Engineer: The target is a DUF2188 domain-containing protein from Streptomyces.

Target sequence: MDADHRVITIDRHEWALKSPAHHTEVEKTVAVAVEARATQAAHGKRTGDIHITASDDEVIVSFEAERPKNPKRGNTVAGQETTDA

Starting binder: SKEAKKIIEKMLEKLDEMMNSDNPTPEDIIEAVKEFMEKLQPYKDKFPDYFNIFESIIEIAKNGDAKGYSVRQVLTILMGIAAAMLRFLRREQ

The two are predicted to dock like this:
């Protein structure tokens, strides 16, 4: 038996602050990212860990989320709006 | 819990001292973060995201001089993280 072939779609969520970032900006951004990751997981997405990177240009808070194999959208209406953007 | 809140408040005090000191070093930051993680270990289940975030800070501190940003900038990032943890604990009340 050959291995199962799978295609995985990953959304990378990033919040970027211009360096040097003030501690209140970092506080708010981390709080938002933690909540966003929790929301993605509650919607059934497999999420990666939150990471912070920094450079002379930006401080970036990020995580990845896998979409379900067949996202259920959609036959109806609201899902159609993404094609119009 | 009260104990986790006290730990984070003491961490903020230590970070403020380091920010105001004459010569904070990347090694000072790394050592402080490791101590912070050790003291918070019993509460890891309450803060699942933050231990990976602290590991990121250790990496940033190791690379800061080479990438042209200062130890005080890393301290500022770390102060923001600790403040976010306090914000999270207030939501549990």
């Amino acid at each position: 038996m050959d291995a199962d072939h799978r295609v995985i779609t990953i959304d990378r969520h990033e919040w970027a602050l211009k360096s040097p970032a003030h501690h209140t900006e970092v506080e708010k951004t981390v709080a938002v990212a933690v909540e966003a990751r929790a929301t993605q997981a509650a919607h059934g997405k497999r999420t990666g860990d939150i990471h912070i990177t920094a450079s002379d240009d930006e401080v970036i808070v990020s995580f990845e989320a896998e979409r379900p194999k067949n996202p259920k959208r959609g036959n109806t209406v609201a899902g159609q709006e993404t094609t119009d953007a | 819990s009260k104990e986790a809140k006290k730990i984070i408040e003491k961490m903020l005090e230590k970070l403020d001292e380091m920010m105001n000191s004459d010569n904070p070093t990347p090694e000072d930051i790394i050592e402080a973060v490791k101590e912070f993680m050790e003291k918070l270990q019993p509460y890891k289940d309450k803060f699942p995201d933050y231990f990976n975030i602290f590991e990121s800070i250790i990496e940033i501190a190791k690379n800061g001089d080479a990438k042209g940003y200062s130890v005080r900038q890393v301290l500022t990032i770390l102060m923001g993280i600790a403040a976010a943890m306090l914000r999270f604990l207030r939501r549990e009340q």

Analyst: All structures and binding effects here are computed predictions, not measurements.

Engineer: Binder Ser56, in helix 3, rests on target Ile52 and hydrogen-bonds to its backbone. How would you characterise the impact of S56Y on the bound state?

Analyst: The modelled bound state is greatly destabilised. Tyrosine trades those contacts for packing and a hydrogen bond with target His51, and binder Asn52 loses its hydrogen bond to target Asp49. The ring is probably too bulky to sit so near the target's strand.

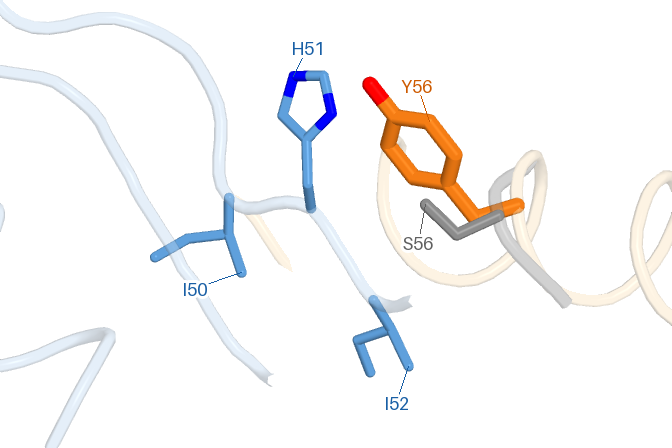
S56Y beside target Ile50, His51 and Ile52, with the old side chain gray, the new one orange and target residues blue. Throughout, dashed lines are the polar contacts of just the one model drawn; the text follows the consensus of the predictions, so the two can differ.

Engineer: Binder Ile53, also in helix 3, packs against target Ile50 and Ile52. What consequence does I53L have for binding?

Analyst: Predicted binding becomes stronger, and I53L enters the baseline. Leucine keeps both contacts and adds target His51. Binder Asn52 gains contact with target Ile50, while binder Ile81 loses target Ile52. Branching farther from the backbone may let leucine fit this hydrophobic patch better.

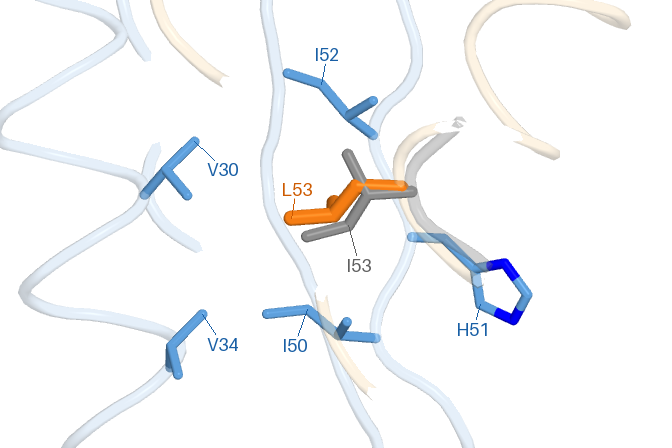
I53L with target Val30, Val34, Ile50, His51 and Ile52.

Engineer: In binder helix 4, Gln73 touches target Pro20 and Met79 touches target His23. Is Q73E with M79N a gain-of-affinity pair?

Analyst: No, it sharply reduces predicted affinity. The candidate has no reliable bound arrangement, so there are no new contacts to read, and neither change can be blamed alone.

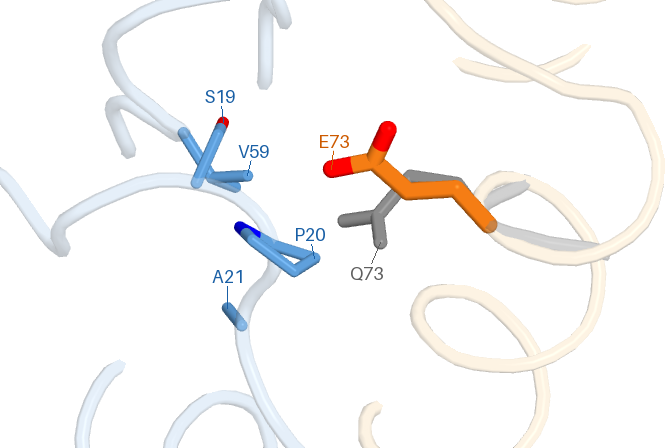
Q73E, laid onto the baseline's pose, with target Ser19, Pro20, Ala21 and Val59.

Engineer: Binder loop residue Tyr69 lies against target Ala54 and Ser55 and hydrogen-bonds to that alanine's backbone. In what direction, if any, would Y69R move binding?

Analyst: Predicted binding stays about where it is, and the baseline keeps tyrosine. Arginine retains only the packing on target Ala54, suggesting that the other contacts contribute little.

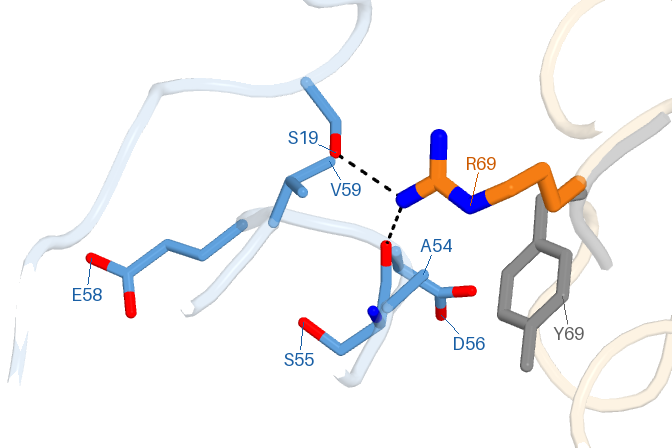
Y69R with target Ser19, Ala54, Ser55, Asp56, Glu58 and Val59.

Engineer: Binder Ala84, in helix 4, sits against target Glu27 and Val30. How does A84E affect the bound state?

Analyst: It is strongly destabilised in the model. Glutamate keeps both contacts and reaches target Ala31, but brings negative charge close to target Glu27. Crowding against the target's helix, compounded by repulsion, is the likely cause.

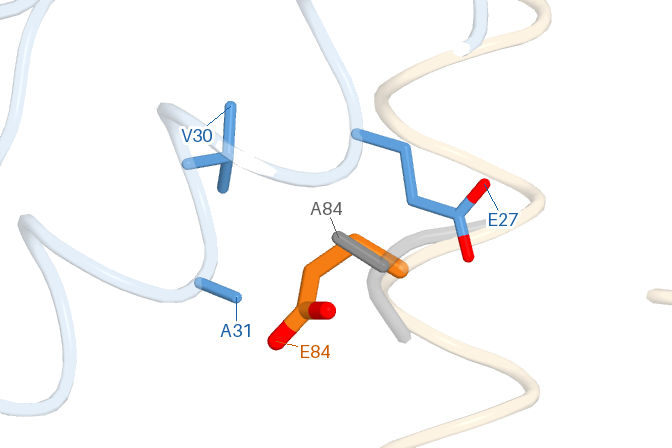
A84E with target Glu27, Val30 and Ala31.

Engineer: What consequence does S56M have, given the binder serine's packing and backbone hydrogen bond at target Ile52?

Analyst: Binding is expected to become much weaker. Methionine lies on target Ile50 and His51 instead, with no hydrogen bond. Binder Asn52, Leu53 and Ile60 each lose a contact with that stretch, as though the longer side chain pushes helix 3 out of place.

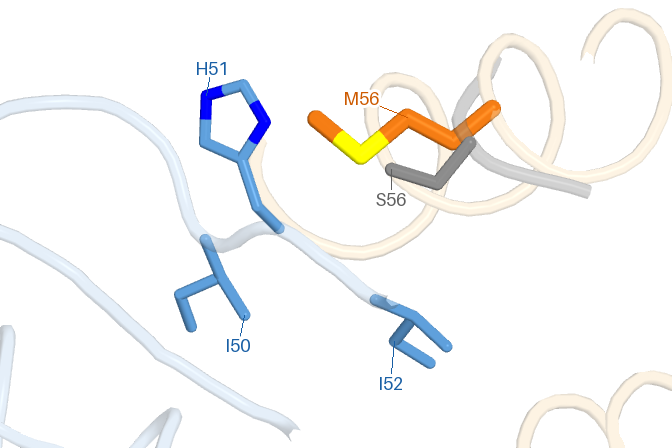
S56M with target Ile50, His51 and Ile52.

Engineer: Is S56E, replacing the same serine against target Ile52, a gain-of-affinity change?

Analyst: No, computed affinity falls steeply. Glutamate preserves the hydrogen bond to the target Ile52 backbone and adds one to target His51, yet binder Asp49, Asn52 and Ile60 all lose some packing. The bond apparently cannot compensate for a larger side chain.

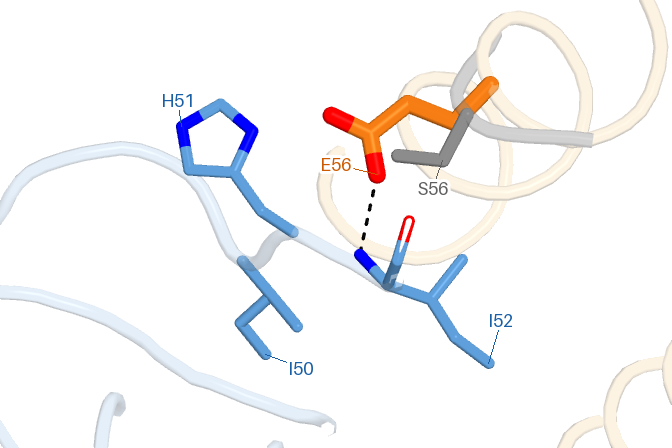
S56E with target Ile50, His51 and Ile52.

Engineer: Binder Ile81, in helix 4, only grazes target Val26, Val30 and Ile52. Which way, if any, would I81L move binding?

Analyst: Far downward, by prediction. Leucine still brushes the valines but not target Ile52, and binder Asn52 loses target Ile50. Such small contact differences do not explain so large a drop.

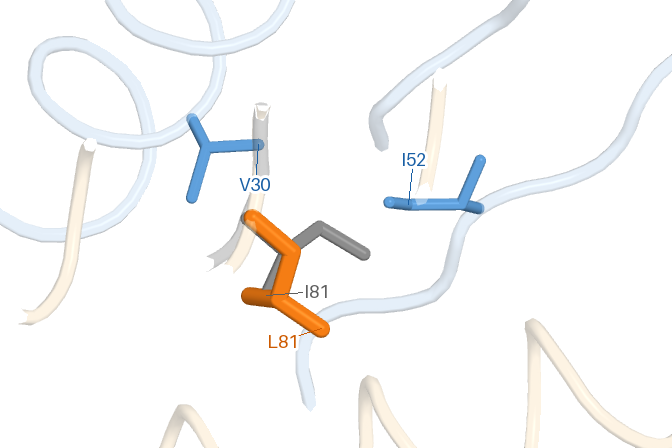
I81L with target Val30 and Ile52.

Engineer: How would you characterise S56I, at the binder serine that hydrogen-bonds to target Ile52?

Analyst: The predicted complex is heavily destabilised. Isoleucine packs only on target His51. Binder Asn52 gains a hydrogen bond to the target Ile50 backbone, but binder Tyr50 loses target Val30 and binder Ile60 loses target Ile52. Aromatic, flexible, charged and branched replacements all fare badly, which points to size.

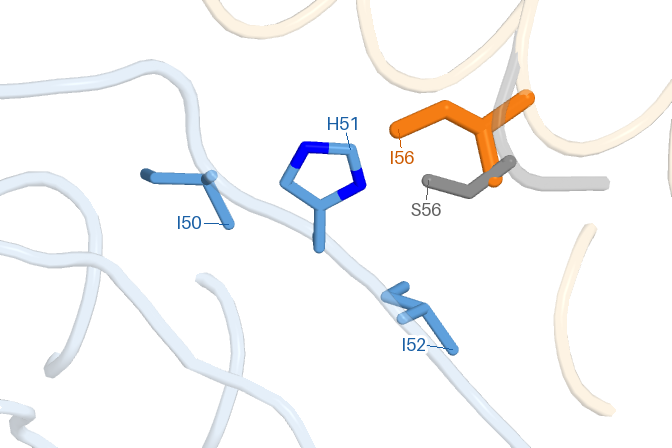
S56I with target Ile50, His51 and Ile52.

Engineer: Binder Met79 leans on target His23. What does M79S do to binding?

Analyst: Predicted binding is essentially unchanged, and methionine stays. Serine makes no lasting contact with the target, so this packing seems dispensable. That casts suspicion on Q73E in the earlier pair, although asparagine need not behave like serine.

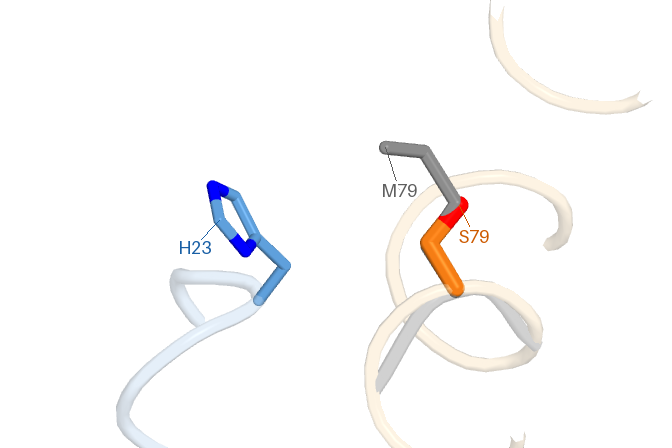
M79S with target His23.

Engineer: Binder Leu53 covers target Ile50, His51 and Ile52. Does L53R gain affinity?

Analyst: No, predicted affinity is greatly reduced, and the binder cannot be placed with confidence. A long, charged side chain is probably hard to bury among these hydrophobic residues.

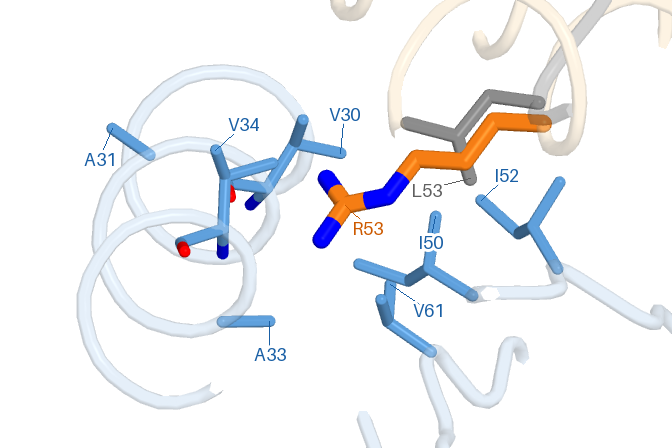
L53R, laid onto the baseline's pose, with target Val30, Ala31, Ala33, Val34, Ile50, Ile52 and Val61.

Engineer: Where, if anywhere, would A84N move binding, with the binder alanine resting on target Glu27 and Val30?

Analyst: Steeply downward in the prediction, leaving no dependable binding geometry. Asparagine is neutral, so repulsion is unlikely to be the whole story here. The site seems to leave little room for a larger, polar group.

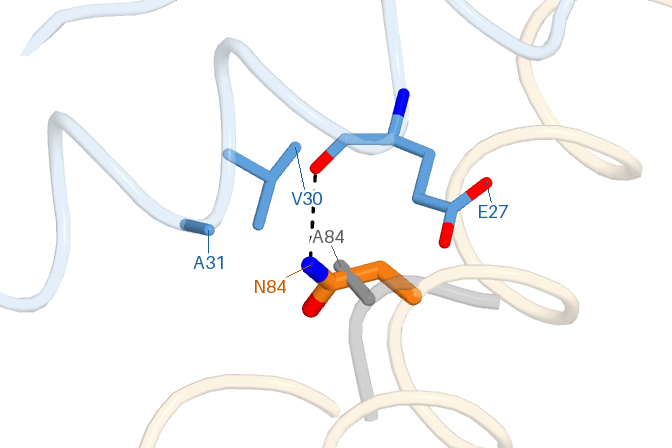
A84N with target Glu27, Val30 and Ala31.

Engineer: Binder Gln73 packs against target Pro20. What is the impact of Q73M on the bound state?

Analyst: The modelled state is much less stable. Methionine leaves the proline and merely skims target Ser19 and Ser55, while binder Ile77 loses target Val26. Glutamine's neutral amide may suit this target loop particularly well.

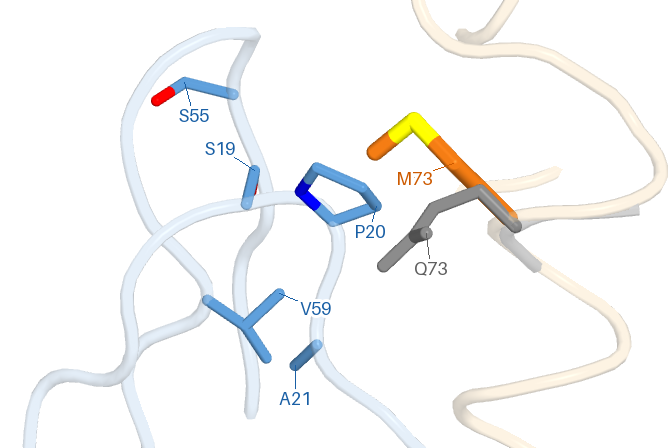
Q73M with target Ser19, Pro20, Ala21, Ser55 and Val59.

Engineer: Binder Leu53 touches target Ile50, His51 and Ile52, and binder Met79 touches target His23. What follows from L53I with M79R?

Analyst: Predicted binding becomes weaker. Arginine still packs on target His23, but isoleucine gives up target His51, and binder Asn52 loses target Ile50. Undoing the earlier leucine gain could account for this, though arginine's share is not isolated.

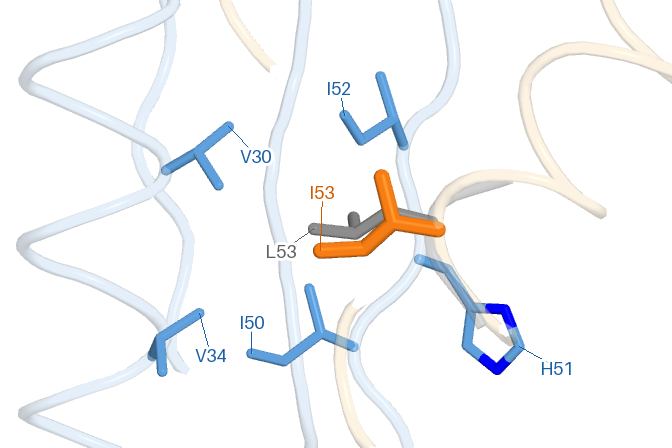
L53I with target Val30, Val34, Ile50, His51 and Ile52.

Engineer: Binder Asp49, in helix 3, packs on target Val34, Arg37 and Ile50 and forms a salt bridge with the arginine. Binder Ala84 meets target Glu27 and Val30. Is D49E with A84S a gain-of-affinity pair?

Analyst: No, expected affinity drops greatly. Both new residues keep the old contacts, salt bridge included, and serine adds a hydrogen bond to the target Ala31 backbone. Binder Asn52 loses target Ile50, but the contacts hardly explain the result, and either change could be responsible.

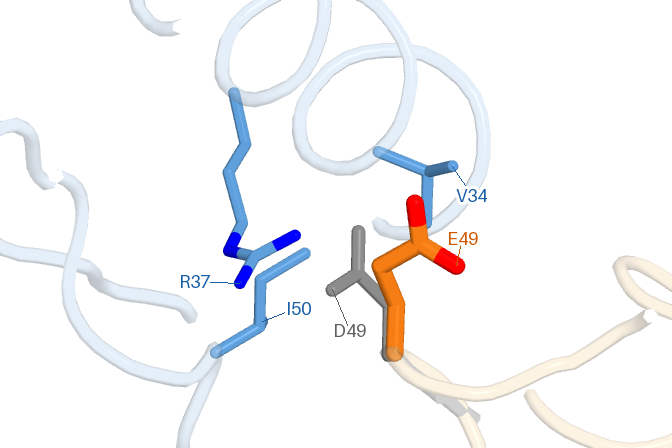
D49E with target Val34, Arg37 and Ile50.

Engineer: In what direction, if any, would L53H move binding, replacing the binder leucine on target Ile50, His51 and Ile52?

Analyst: Far downward in the model, with no trustworthy placement of the binder. A flat, polar ring probably matches this greasy patch poorly.

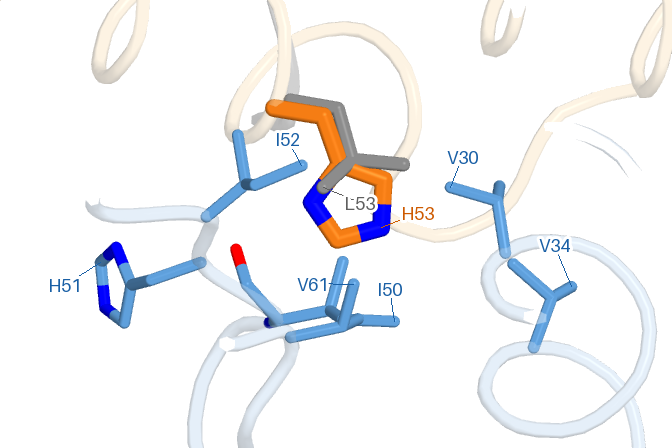
L53H, laid onto the baseline's pose, with target Val30, Val34, Ile50, His51, Ile52 and Val61.

Engineer: Binder Asp49 pairs with target Arg37 and touches target Val34 and Ile50. How does D49L affect the bound state?

Analyst: It is predicted to be severely destabilised, and no clear complex emerges. Leucine cannot form the salt bridge, which probably helps anchor helix 3.

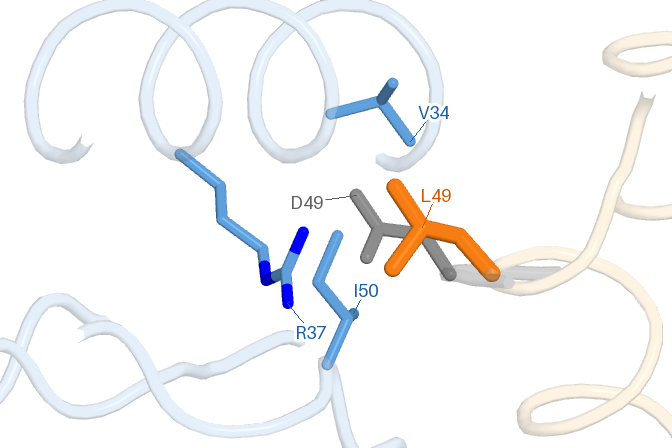
D49L with target Val34, Arg37 and Ile50.

Engineer: Binder Leu53 lies on target Ile50, His51 and Ile52, while binder Tyr69 touches target Ala54 and Ser55 and hydrogen-bonds to the alanine's backbone. What consequence does L53Y with Y69R have?

Analyst: Computed binding becomes much weaker, and the binder's position is uncertain. Y69R alone makes little difference, so L53Y is the likely cause, perhaps because its ring is too large for leucine's space.

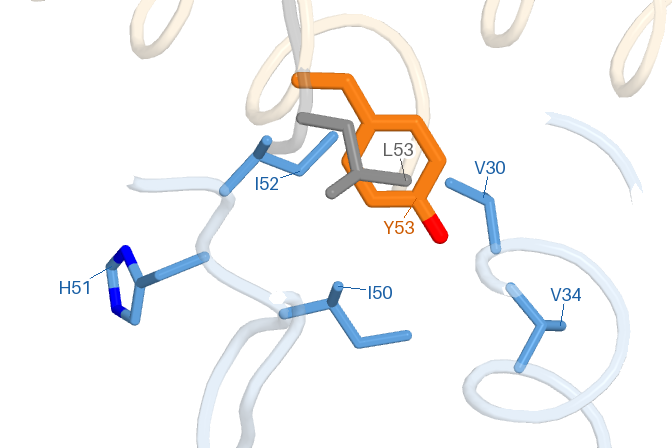
L53Y with target Val30, Val34, Ile50, His51 and Ile52.

Engineer: Binder Ile60, in helix 3, packs on target Ile52, Thr53 and Ala54. Binder Thr76, in helix 4, packs on target His22 and His23. Is I60Q with T76S a gain-of-affinity pair?

Analyst: Yes, predicted affinity improves, and both join the baseline. Glutamine leaves target Ile52, keeps the other contacts and hydrogen-bonds to the target Ala54 backbone. Serine exchanges its packing for hydrogen bonds to the backbone of target Ala21 and His23. Binder Gln73 also bonds to the target Ala21 backbone, and binder Leu53 and Ser56 gain target Val30 and His51 respectively, though binder Asn52 and Tyr69 each lose a contact. Satisfying exposed backbone groups plausibly helps, but neither change can be credited separately.

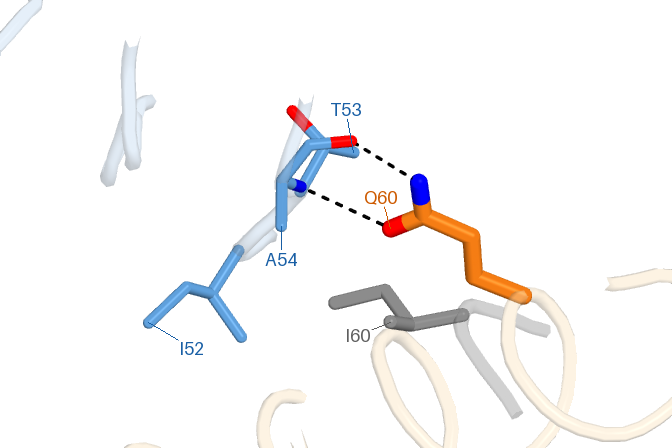
I60Q with target Ile52, Thr53 and Ala54.

Engineer: Which design is best overall?

Analyst: The one carrying I53L, I60Q and T76S. It has a confidently modelled interface and is predicted to bind far better than the starting binder.

Final binder: SKEAKKIIEKMLEKLDEMMNSDNPTPEDIIEAVKEFMEKLQPYKDKFPDYFNLFESIIEQAKNGDAKGYSVRQVLSILMGIAAAMLRFLRREQ

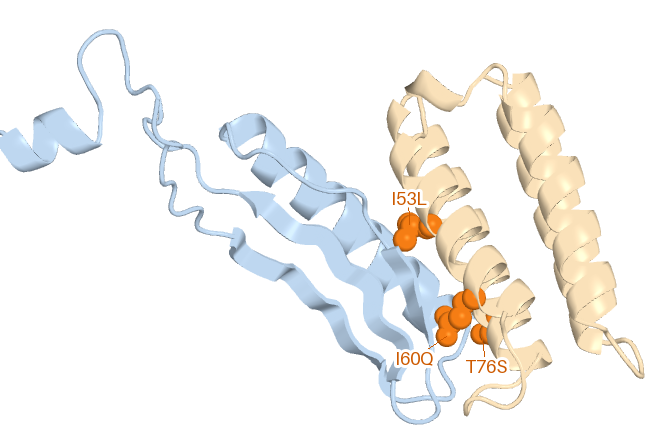
The final complex, with the target pale blue, the binder pale orange and side chains that differ from the start as orange spheres.

Engineer: What does this target want from a binder?

Analyst: The predictions favor close fit around a hydrophobic centre. On binder helix 3, they favor leucine at 53 against target Val30 and Ile50 through Ile52, a small serine at 56 bonding to the strand's backbone, and aspartate at 49 facing target Arg37. On helix 4, they favor alanine at 84, glutamine at 73 and, for unclear reasons, isoleucine at 81. Binder Gln60 and Ser76 are favored as a pair, both bonding to target backbone.

Binder Tyr50 and Ile77 add hydrophobic packing and binder Arg91 pairs with target Glu35, but their importance is untested. Binder positions 69 and 79 look more tolerant. The predictions disfavor bulk at binder positions 56 and 84, charge or rings at 53, removing the acid at 49, and placing another acid beside target Glu27.